# Minibinder substitutions against a DUF192 domain-containing protein

The target was a DUF192 domain-containing protein from Sphingomonadales.

Target sequence: MKSILGPVLLSLMATGLAAGGCTPSAEQPKAAASETTATRHPVSGLAIVPVTLTIDGKTHEIAAEYAGTPQERARGLMFRTELGADEGMIFDFSTTDSQPSRQGFWMKNTVIPLDIIFVKVDGTIDTIGANAEPYSLESVRSTGPVMYVLELAGGRAAELGLEAGDKVTFTAPAG

Starting binder sequence: MFSDSDNELVFSYKNKDGEEIWVLAYKEKGSDKYRIYDFLKDEELDETAESKEEILAKLKAIFGL

Structure prediction before any mutation:
Amino acid sequence: MKSILGPVLLSLMATGLAAGGCTPSAEQPKAAASETTATRHPVSGLAIVPVTLTIDGKTHEIAAEYAGTPQERARGLMFRTELGADEGMIFDFSTTDSQPSRQGFWMKNTVIPLDIIFVKVDGTIDTIGANAEPYSLESVRSTGPVMYVLELAGGRAAELGLEAGDKVTFTAPAG
Amino acid sequence: MFSDSDNELVFSYKNKDGEEIWVLAYKEKGSDKYRIYDFLKDEELDETAESKEEILAKLKAIFGL
């Protein structure tokens, strides 16, 4: 039983478009753009956020997976076999910690070398644990209280000339 | 990766059979209790704890240490 009552719906398509005005469509692209621009890392499922490094007044952007929960932070980059030169992971402790603290990071189950960059609450680098050894259970530690940690591929901080005192800034994803 | 602050503690131990015990004890923002997450099972345990000593006691009981 197929109804041909569908022709009554044709009046819906004539509105606005037949007026000949240069009206923007009711489907302004913002809705489609927001649905197509969601960025999640294909391996971890974590949101990817831009992290800006400011080195001697010049900026460099890292596409970083955002680790905001205790479980995400503790898992980190374990078992990851690849990390691109402009990729990383940003660990955000402000989601659970009201005050910055000393942090220690290890390389348990971490198969690639990493630069571990400890970042104070004001966004300045406290210290850099360069080229942390894969699989090492020794803690790489900040020297003072920090609120964030940025991990890059091992050696990348040296390539960029990144040092203690340089700036690391980002905006946590909505959620 | 693991922070060694009082808010997030990782315990990694091998039992007498050589099986790994790998857990995270963590506090949620605004809470003074630890929750316990088992990495190998990918699940939260029902147990909570109020101190590092209590975490260790509960891990011993749960995992037969």
């Amino acid at each position: 039983m197929k109804s041909i009552l569908g022709p009554v719906l044709l009046s819906l398509m004539a509105t606005g478009l037949a007026a000949g005005g240069c009206t923007p469509s009711a489907e302004q692209p913002k809705a489609a753009a927001s649905e197509t621009t969601a960025t999640r890392h294909p391996v971890s499922g974590l949101a990817i956020v831009p992290v800006t490094l400011t080195i001697d007044g010049k900026t460099h952007e890292i596409a970083a997976e955002y680790a905001g929960t205790p479980q995400e932070r503790a898992r980190g980059l374990m078992f990851r076999t690849e990390l691109g030169a402009d990729e990383g992971m940003i660990f955000d402790f402000s989601t659970t910690d009201s005050q910055p603290s000393r942090q220690g990071f290890w390389m348990k189950n971490t198969v690639i070398p990493l630069d571990i960059i400890f970042v104070k609450v004001d966004g300045t680098i406290d210290t850099i644990g360069a080229n942390a050894e894969p699989y090492s259970l020794e803690s790489v530690r900040s020297t003072g209280p920090v609120m964030y940690v940025l991990e890059l591929a091992g050696g990348r901080a040296a390539e960029l000339g990144l040092e203690a005192g340089d700036k690391v800034t980002f905006t946590a994803p909505a959620g | 990766m693991f922070s060694d602050s009082d808010n997030e503690l990782v315990f990694s131990y091998k039992n007498k059979d050589g099986e790994e015990i790998w857990v995270l004890a963590y506090k949620e923002k605004g809470s003074d209790k630890y929750r316990i997450y088992d990495f190998l099972k990918d699940e939260e345990l029902d147990e909570t704890a109020e101190s590092k000593e209590e975490i260790l006691a509960k891990l011993k009981a749960i995992f037969g240490l």

All structures and changes in binding described here came from computation, not from experiment.

## 1. S12M+K29S+Y37H

The starting binder served as the first template, the best design so far. Its S12 hydrogen-bonded to target K108, its loop residue K29 touched target T96 and the S94 backbone, and its Y37 contacted target Q71 and R75. The mutant ranked lower and was dropped. It had no reliable pose, so the loss could not be traced to any one substitution.

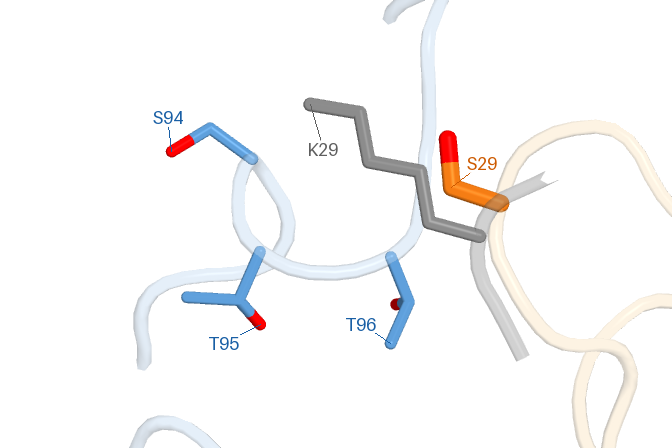
K29S beside target S94, T95 and T96, with the old side chain in gray, the new one in orange and target residues in blue. Dashes in these pictures mark polar contacts in a single prediction; a bond that most other predictions lack is treated as absent in the text.

## 2. S5W+Y26S

S5, on the first strand, only grazed target S101, R102 and Q103. Y26, on the third, lay against target P70 and hydrogen-bonded to Q71. Computed binding went down sharply, and no dependable pose emerged. The bulky tryptophan may have been hard to fit, or serine may have left the proline uncovered.

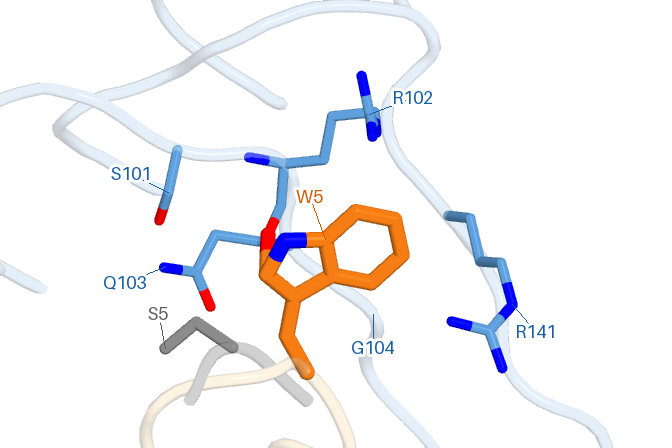
S5W near target S101 to G104 and R141.

## 3. K29L

K29 hydrogen-bonded to the backbone of target S94 and rested on T96. With leucine there, computed binding was essentially unchanged, and the template stayed. L29 lay along target T96, D97 and S98, so broader packing may have offset the lost hydrogen bond.

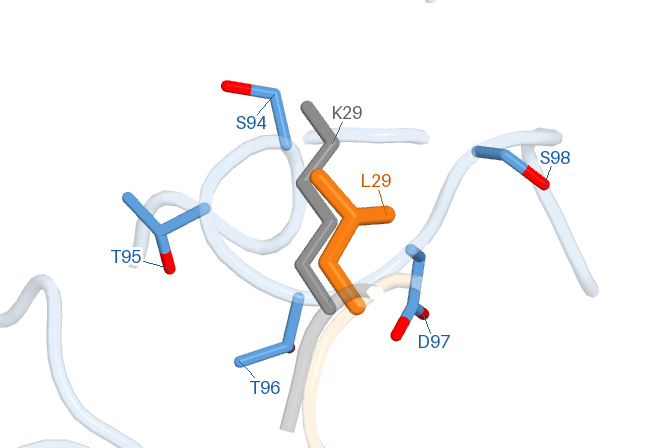
K29L beside the target loop from S94 to S98.

## 4. E20W+K29Y

E20, on the third strand, formed a salt bridge with target K108, while K29 met target S94 and T96. The calculation disfavored this pair, and its pose was uncertain. Since position 29 had tolerated leucine, the removed salt bridge was a plausible cause, though tyrosine could also have fitted poorly.

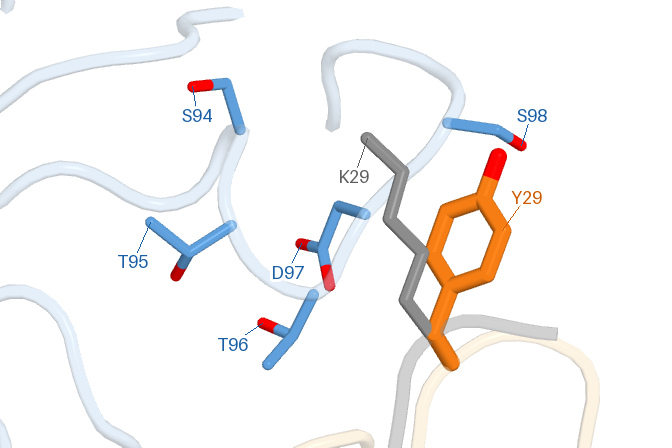
K29Y near target S94 to S98.

## 5. M1G+S3A+S12E

M1 touched target F105 and made a backbone hydrogen bond with A74. S3 hydrogen-bonded to target Q103 and the G104 backbone, and S12 to target K108. The mutant ranked about level with the template and was not kept. G1 paired with the backbone of target W106, A3 kept the G104 bond and packed against F105 and W106, and E12 formed a salt bridge with K108. Gains and losses may have canceled.

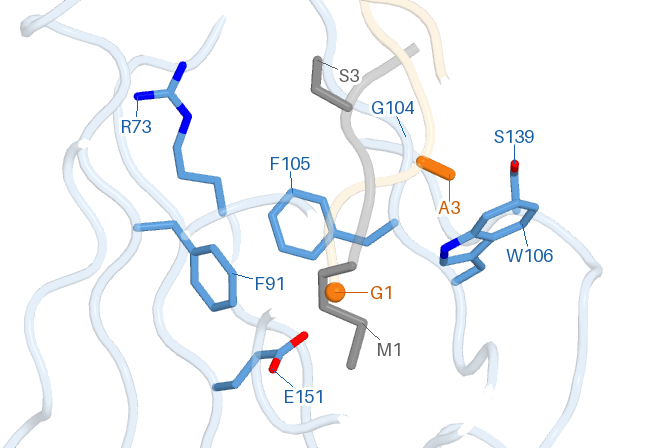
M1G and S3A among target residues including R73, G104, F105 and W106.

## 6. W22G+L24I

On the third strand, W22 covered target M78 and K108, and L24 covered target P70, Q71 and A74. The calculation showed no real preference, so the template remained. G22 made no lasting contact and I24 reached only A74, while binder F2 and S12 picked up packing elsewhere. The large ring at position 22 appeared dispensable, at least in this combination.

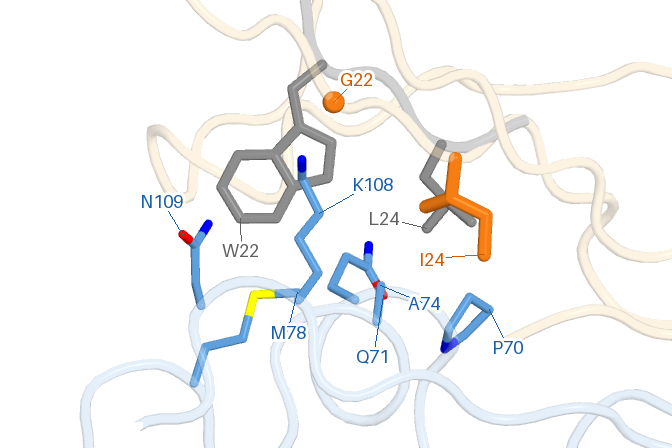
L24I and W22G facing target P70, Q71, A74, M78 and K108.

## 7. S3E

S3 hydrogen-bonded to target Q103 and paired with the backbone of G104. Glutamate was predicted to boost binding, and this mutant became the template. E3 kept the backbone pairing, packed against target F105 and W106, and hydrogen-bonded to S139. Its longer side chain probably let it lie along the aromatic residues and still reach a polar partner.

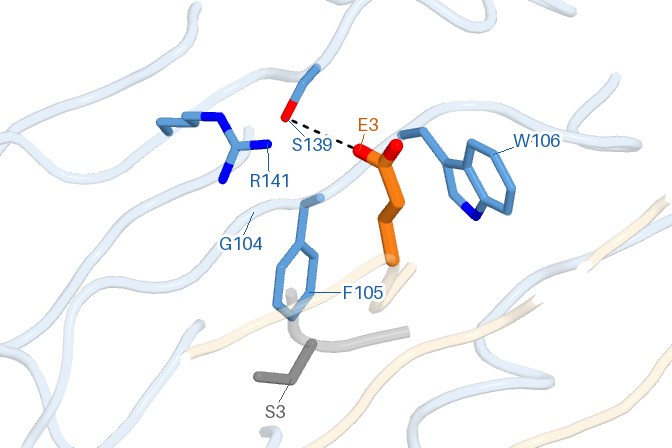
S3E near target G104, F105, W106 and S139, with the old binder superimposed on the new pose.

## 8. E3D+Y26M

E3 contacted target G104 to W106 and S139, while Y26 now simply rested on target P70. This mutant ranked far lower. M26 still touched P70, but D3 only skimmed G104, S139 and R141, and binder K29 and E44 lost their hydrogen bonds to the target. Aspartate's shorter reach may have loosened the first strand, although the loss of the tyrosine ring could also have mattered.

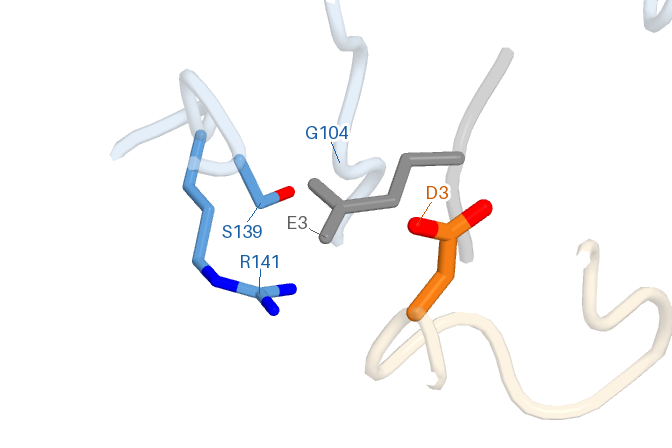
E3D near target G104, S139 and R141, with the old binder overlaid on the new pose.

## 9. E3A+E20L

E3 lay along target F105 and W106 and reached S139, and E20 paired with the charge of target K108. Replacing both was predicted to diminish binding greatly, and the binder could not be placed reliably. Alanine at position 3 had been tolerated in mutant 5, so undoing the S3E gain was probably only part of the cost. Leucine's inability to form the salt bridge may have added to it.

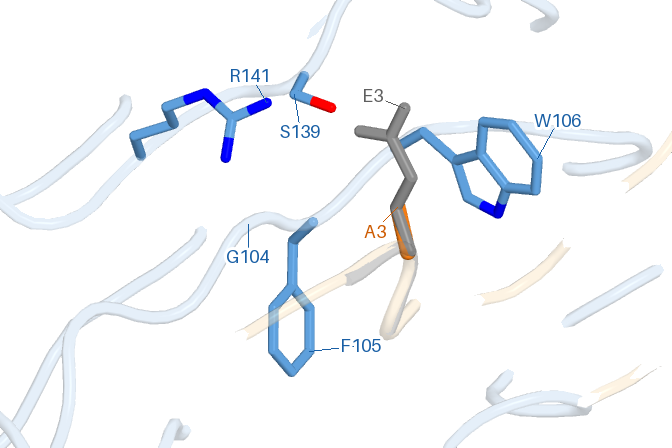
E3A near target G104, F105, W106, S139 and R141.

## 10. F2A+K14T

In the template, F2 packed against target R73, F93 and F105 and used its backbone to hydrogen-bond to R73 and W106. K14, on the second strand, had no persistent target contact. Computed binding went up, and both substitutions were carried forward. A2 kept the packing partners and the R73 bond, binder E8 gained contact with F93, and T14 stayed off the interface. A small residue may have seated the strand more easily, but K14T could have contributed indirectly.

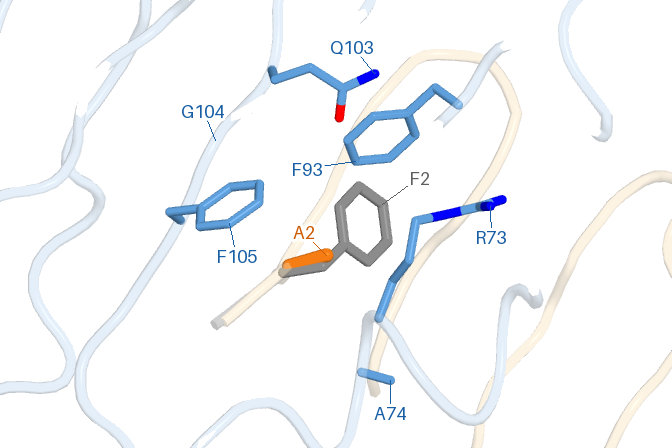
F2A among target residues including R73, F93 and F105.

## 11. D4Y

D4, on the first strand, paired with the backbone of target G104 and formed a salt bridge with R141. Tyrosine was strongly disfavored by the calculation. Y4 kept the backbone bond, packed against both residues and hydrogen-bonded to R141, while binder A2 lost contact with target F93. A neutral ring was apparently a poor replacement for a negative charge beside this arginine.

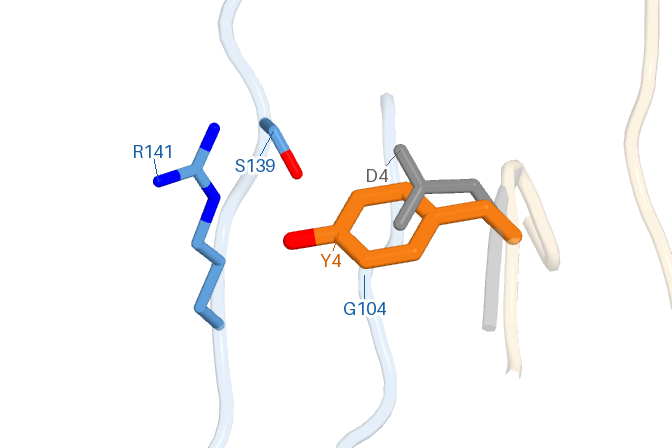
D4Y beside target G104, S139 and R141.

## 12. E3D+K29R+F39A

E3 contacted target G104 to W106 and S139, and K29 met target S94 and T96. F39, in a loop, lay on Q71, A74 and R75 of the target helix. Computed binding went down steeply. D3 and R29 reproduced the old contacts, whereas A39 made only a backbone hydrogen bond to R75. This pointed to lost packing on the helix, although E3D had also been part of the much lower-ranked mutant 8.

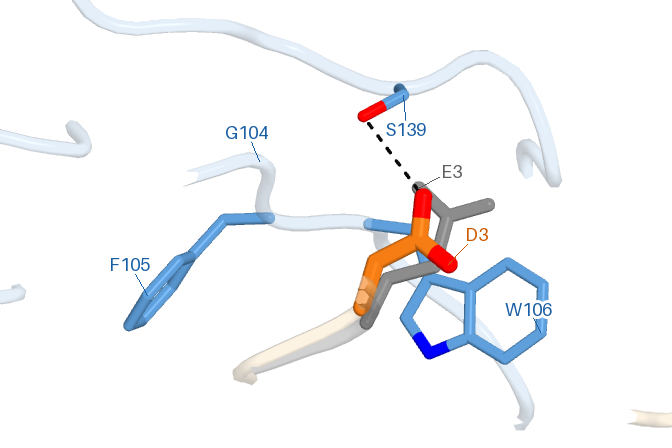
E3D beside target G104, F105, W106 and S139.

## 13. S12E

S12, on the second strand, touched and hydrogen-bonded to target K108. Tested alone, glutamate was predicted to diminish binding. E12 formed a salt bridge with K108, as it had in the level-ranking mutant 5, so the contacts did not explain the drop. With binder E20 already paired to that lysine, another acid may have had little to add.

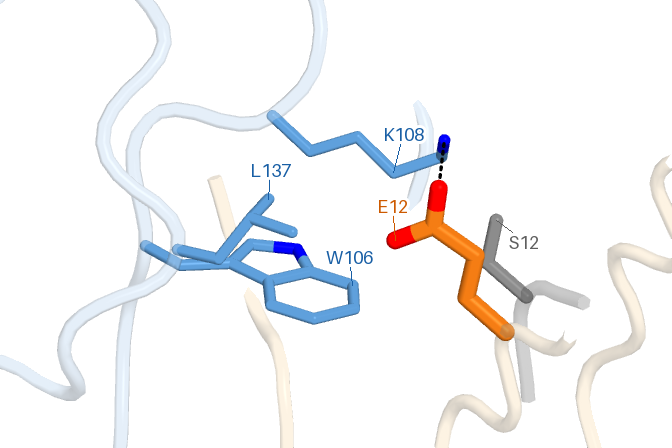
S12E near target W106, K108 and L137.

## 14. F39Y

F39 packed against target Q71, A74 and R75. The tyrosine mutant ranked lower. Y39 hydrogen-bonded to the Q71 backbone, but its packing was limited to A74, and binder M1 and E8 lost contact with target G76 and F93, respectively. Satisfying the hydroxyl may have pulled the ring away from its position on the helix.

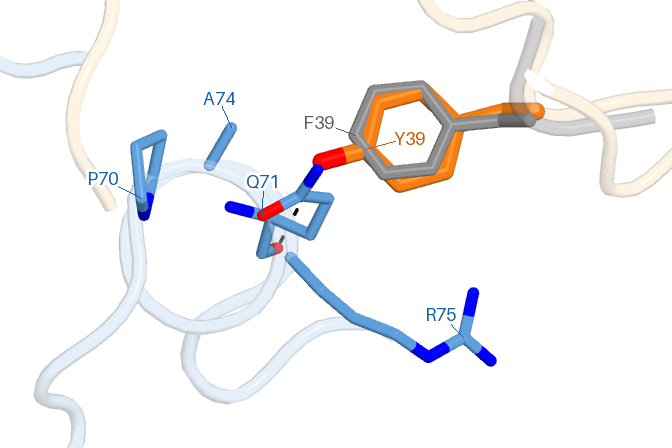
F39Y against target P70, Q71, A74 and R75.

## 15. E8V+W22L

E8, on the second strand, formed a salt bridge with target R73 and touched P70 and F93, though it also sat near the like charge of D97. W22 covered target M78 and K108. The calculation disfavored the pair by a wide margin. V8 had no stable contact, L22 only brushed M78 and N109, and binder D4 lost its backbone bond to target G104. Because even glycine had been tolerated at position 22 in mutant 6, losing E8 was the likelier cause.

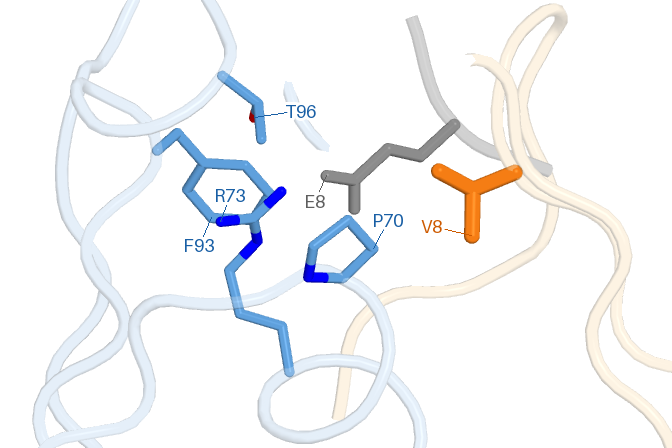
E8V near target P70, R73, F93 and T96.

## 16. Y13L+E44Y

Y13, on the second strand, made no regular contact with the target, and E44, on the fifth, hydrogen-bonded to target Q71. The mutant ranked higher and became the template. Y44 retained a hydrogen bond to Q71, suggesting that this neutral partner did not need a charged residue, and L13 remained off the interface. The contacts did not account for the gain or show which substitution produced it.

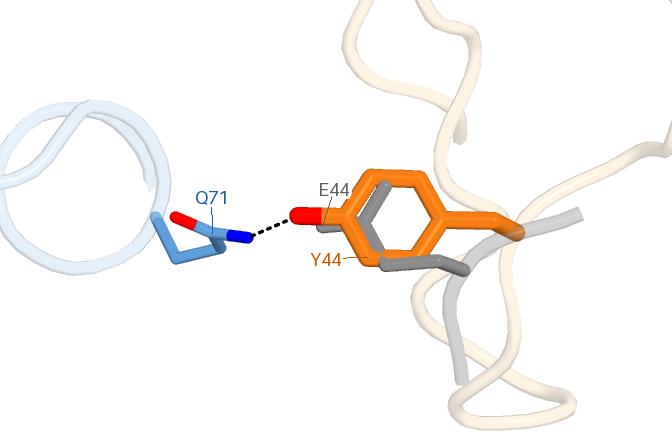
E44Y beside target Q71.

## 17. W22M+I36M+L59I

W22 lay on target M78 and K108. Neither I36, on the fourth strand, nor L59, in the binder's helix, touched the target consistently. Together the substitutions were predicted to boost binding, and all were kept. M22 packed against the same residues as the tryptophan, while binder L24 gained contact with target A74 and F39 lost contact with Q71. Flexible methionine may have fitted this patch better, or M36 and I59, still off the interface, may have adjusted the binder's own packing.

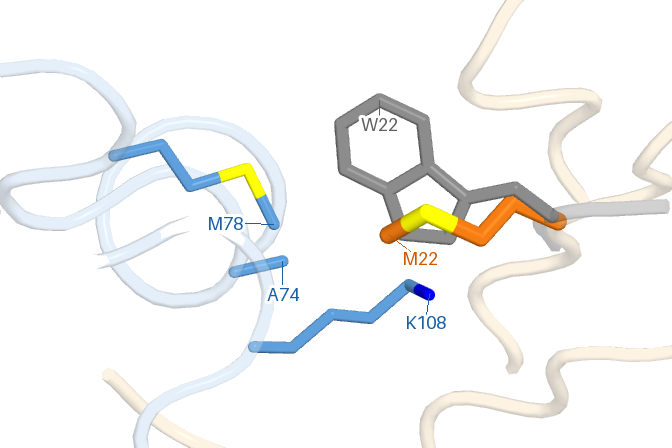
W22M beside target A74, M78 and K108.

## The final design and what the predictions favored

Mutant 17 was the best design overall and ranked far higher than the starting binder, with a confidently modelled interface. It carried F2A+S3E+Y13L+K14T+W22M+I36M+E44Y+L59I.

Final binder sequence: MAEDSDNELVFSLTNKDGEEIMVLAYKEKGSDKYRMYDFLKDEYLDETAESKEEILAKIKAIFGL

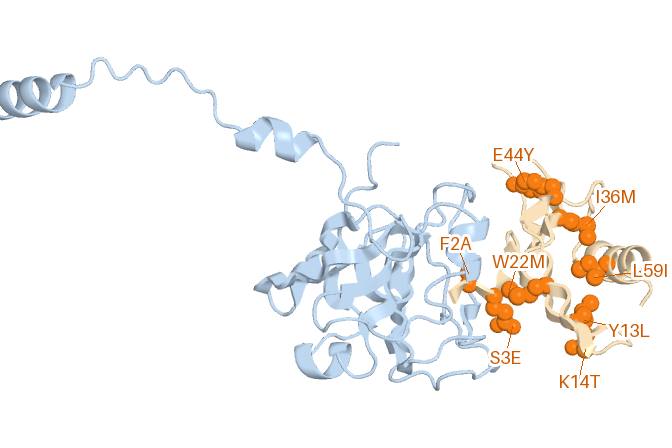
The final complex, with the target in pale blue, the binder in pale orange and side chains that differ from the start as orange spheres.

The predictions favored a binder whose first strand made backbone hydrogen bonds with target R73, G104 and W106. In the final model, binder M1 nestled among target residues including M78, F91 and W106, and a small alanine sufficed at position 2. Glutamate at position 3, reaching along target F105 and W106 to S139, was the only gain isolated by a single substitution.

Acidic residues were favored opposite the target's positive charges: binder D4 at R141, E8 at R73 and E20 at K108. Every mutant that removed one ranked lower, although only D4 was tested alone.

Around the target helix, the preferred designs kept nonpolar or aromatic packing from binder L24, Y26, Y37 and F39, with a hydrogen-bonding side chain at position 44 facing target Q71. Binder positions 22 and 29 were more forgiving, accepting methionine and leucine, respectively.

The calculations argued against tyrosine at binder positions 4 or 39 and an extra acid at position 12, even though each formed a new polar interaction. With less certainty, since these were tested only in combinations, they also argued against aspartate at position 3 and against removing the rings at positions 26 and 39.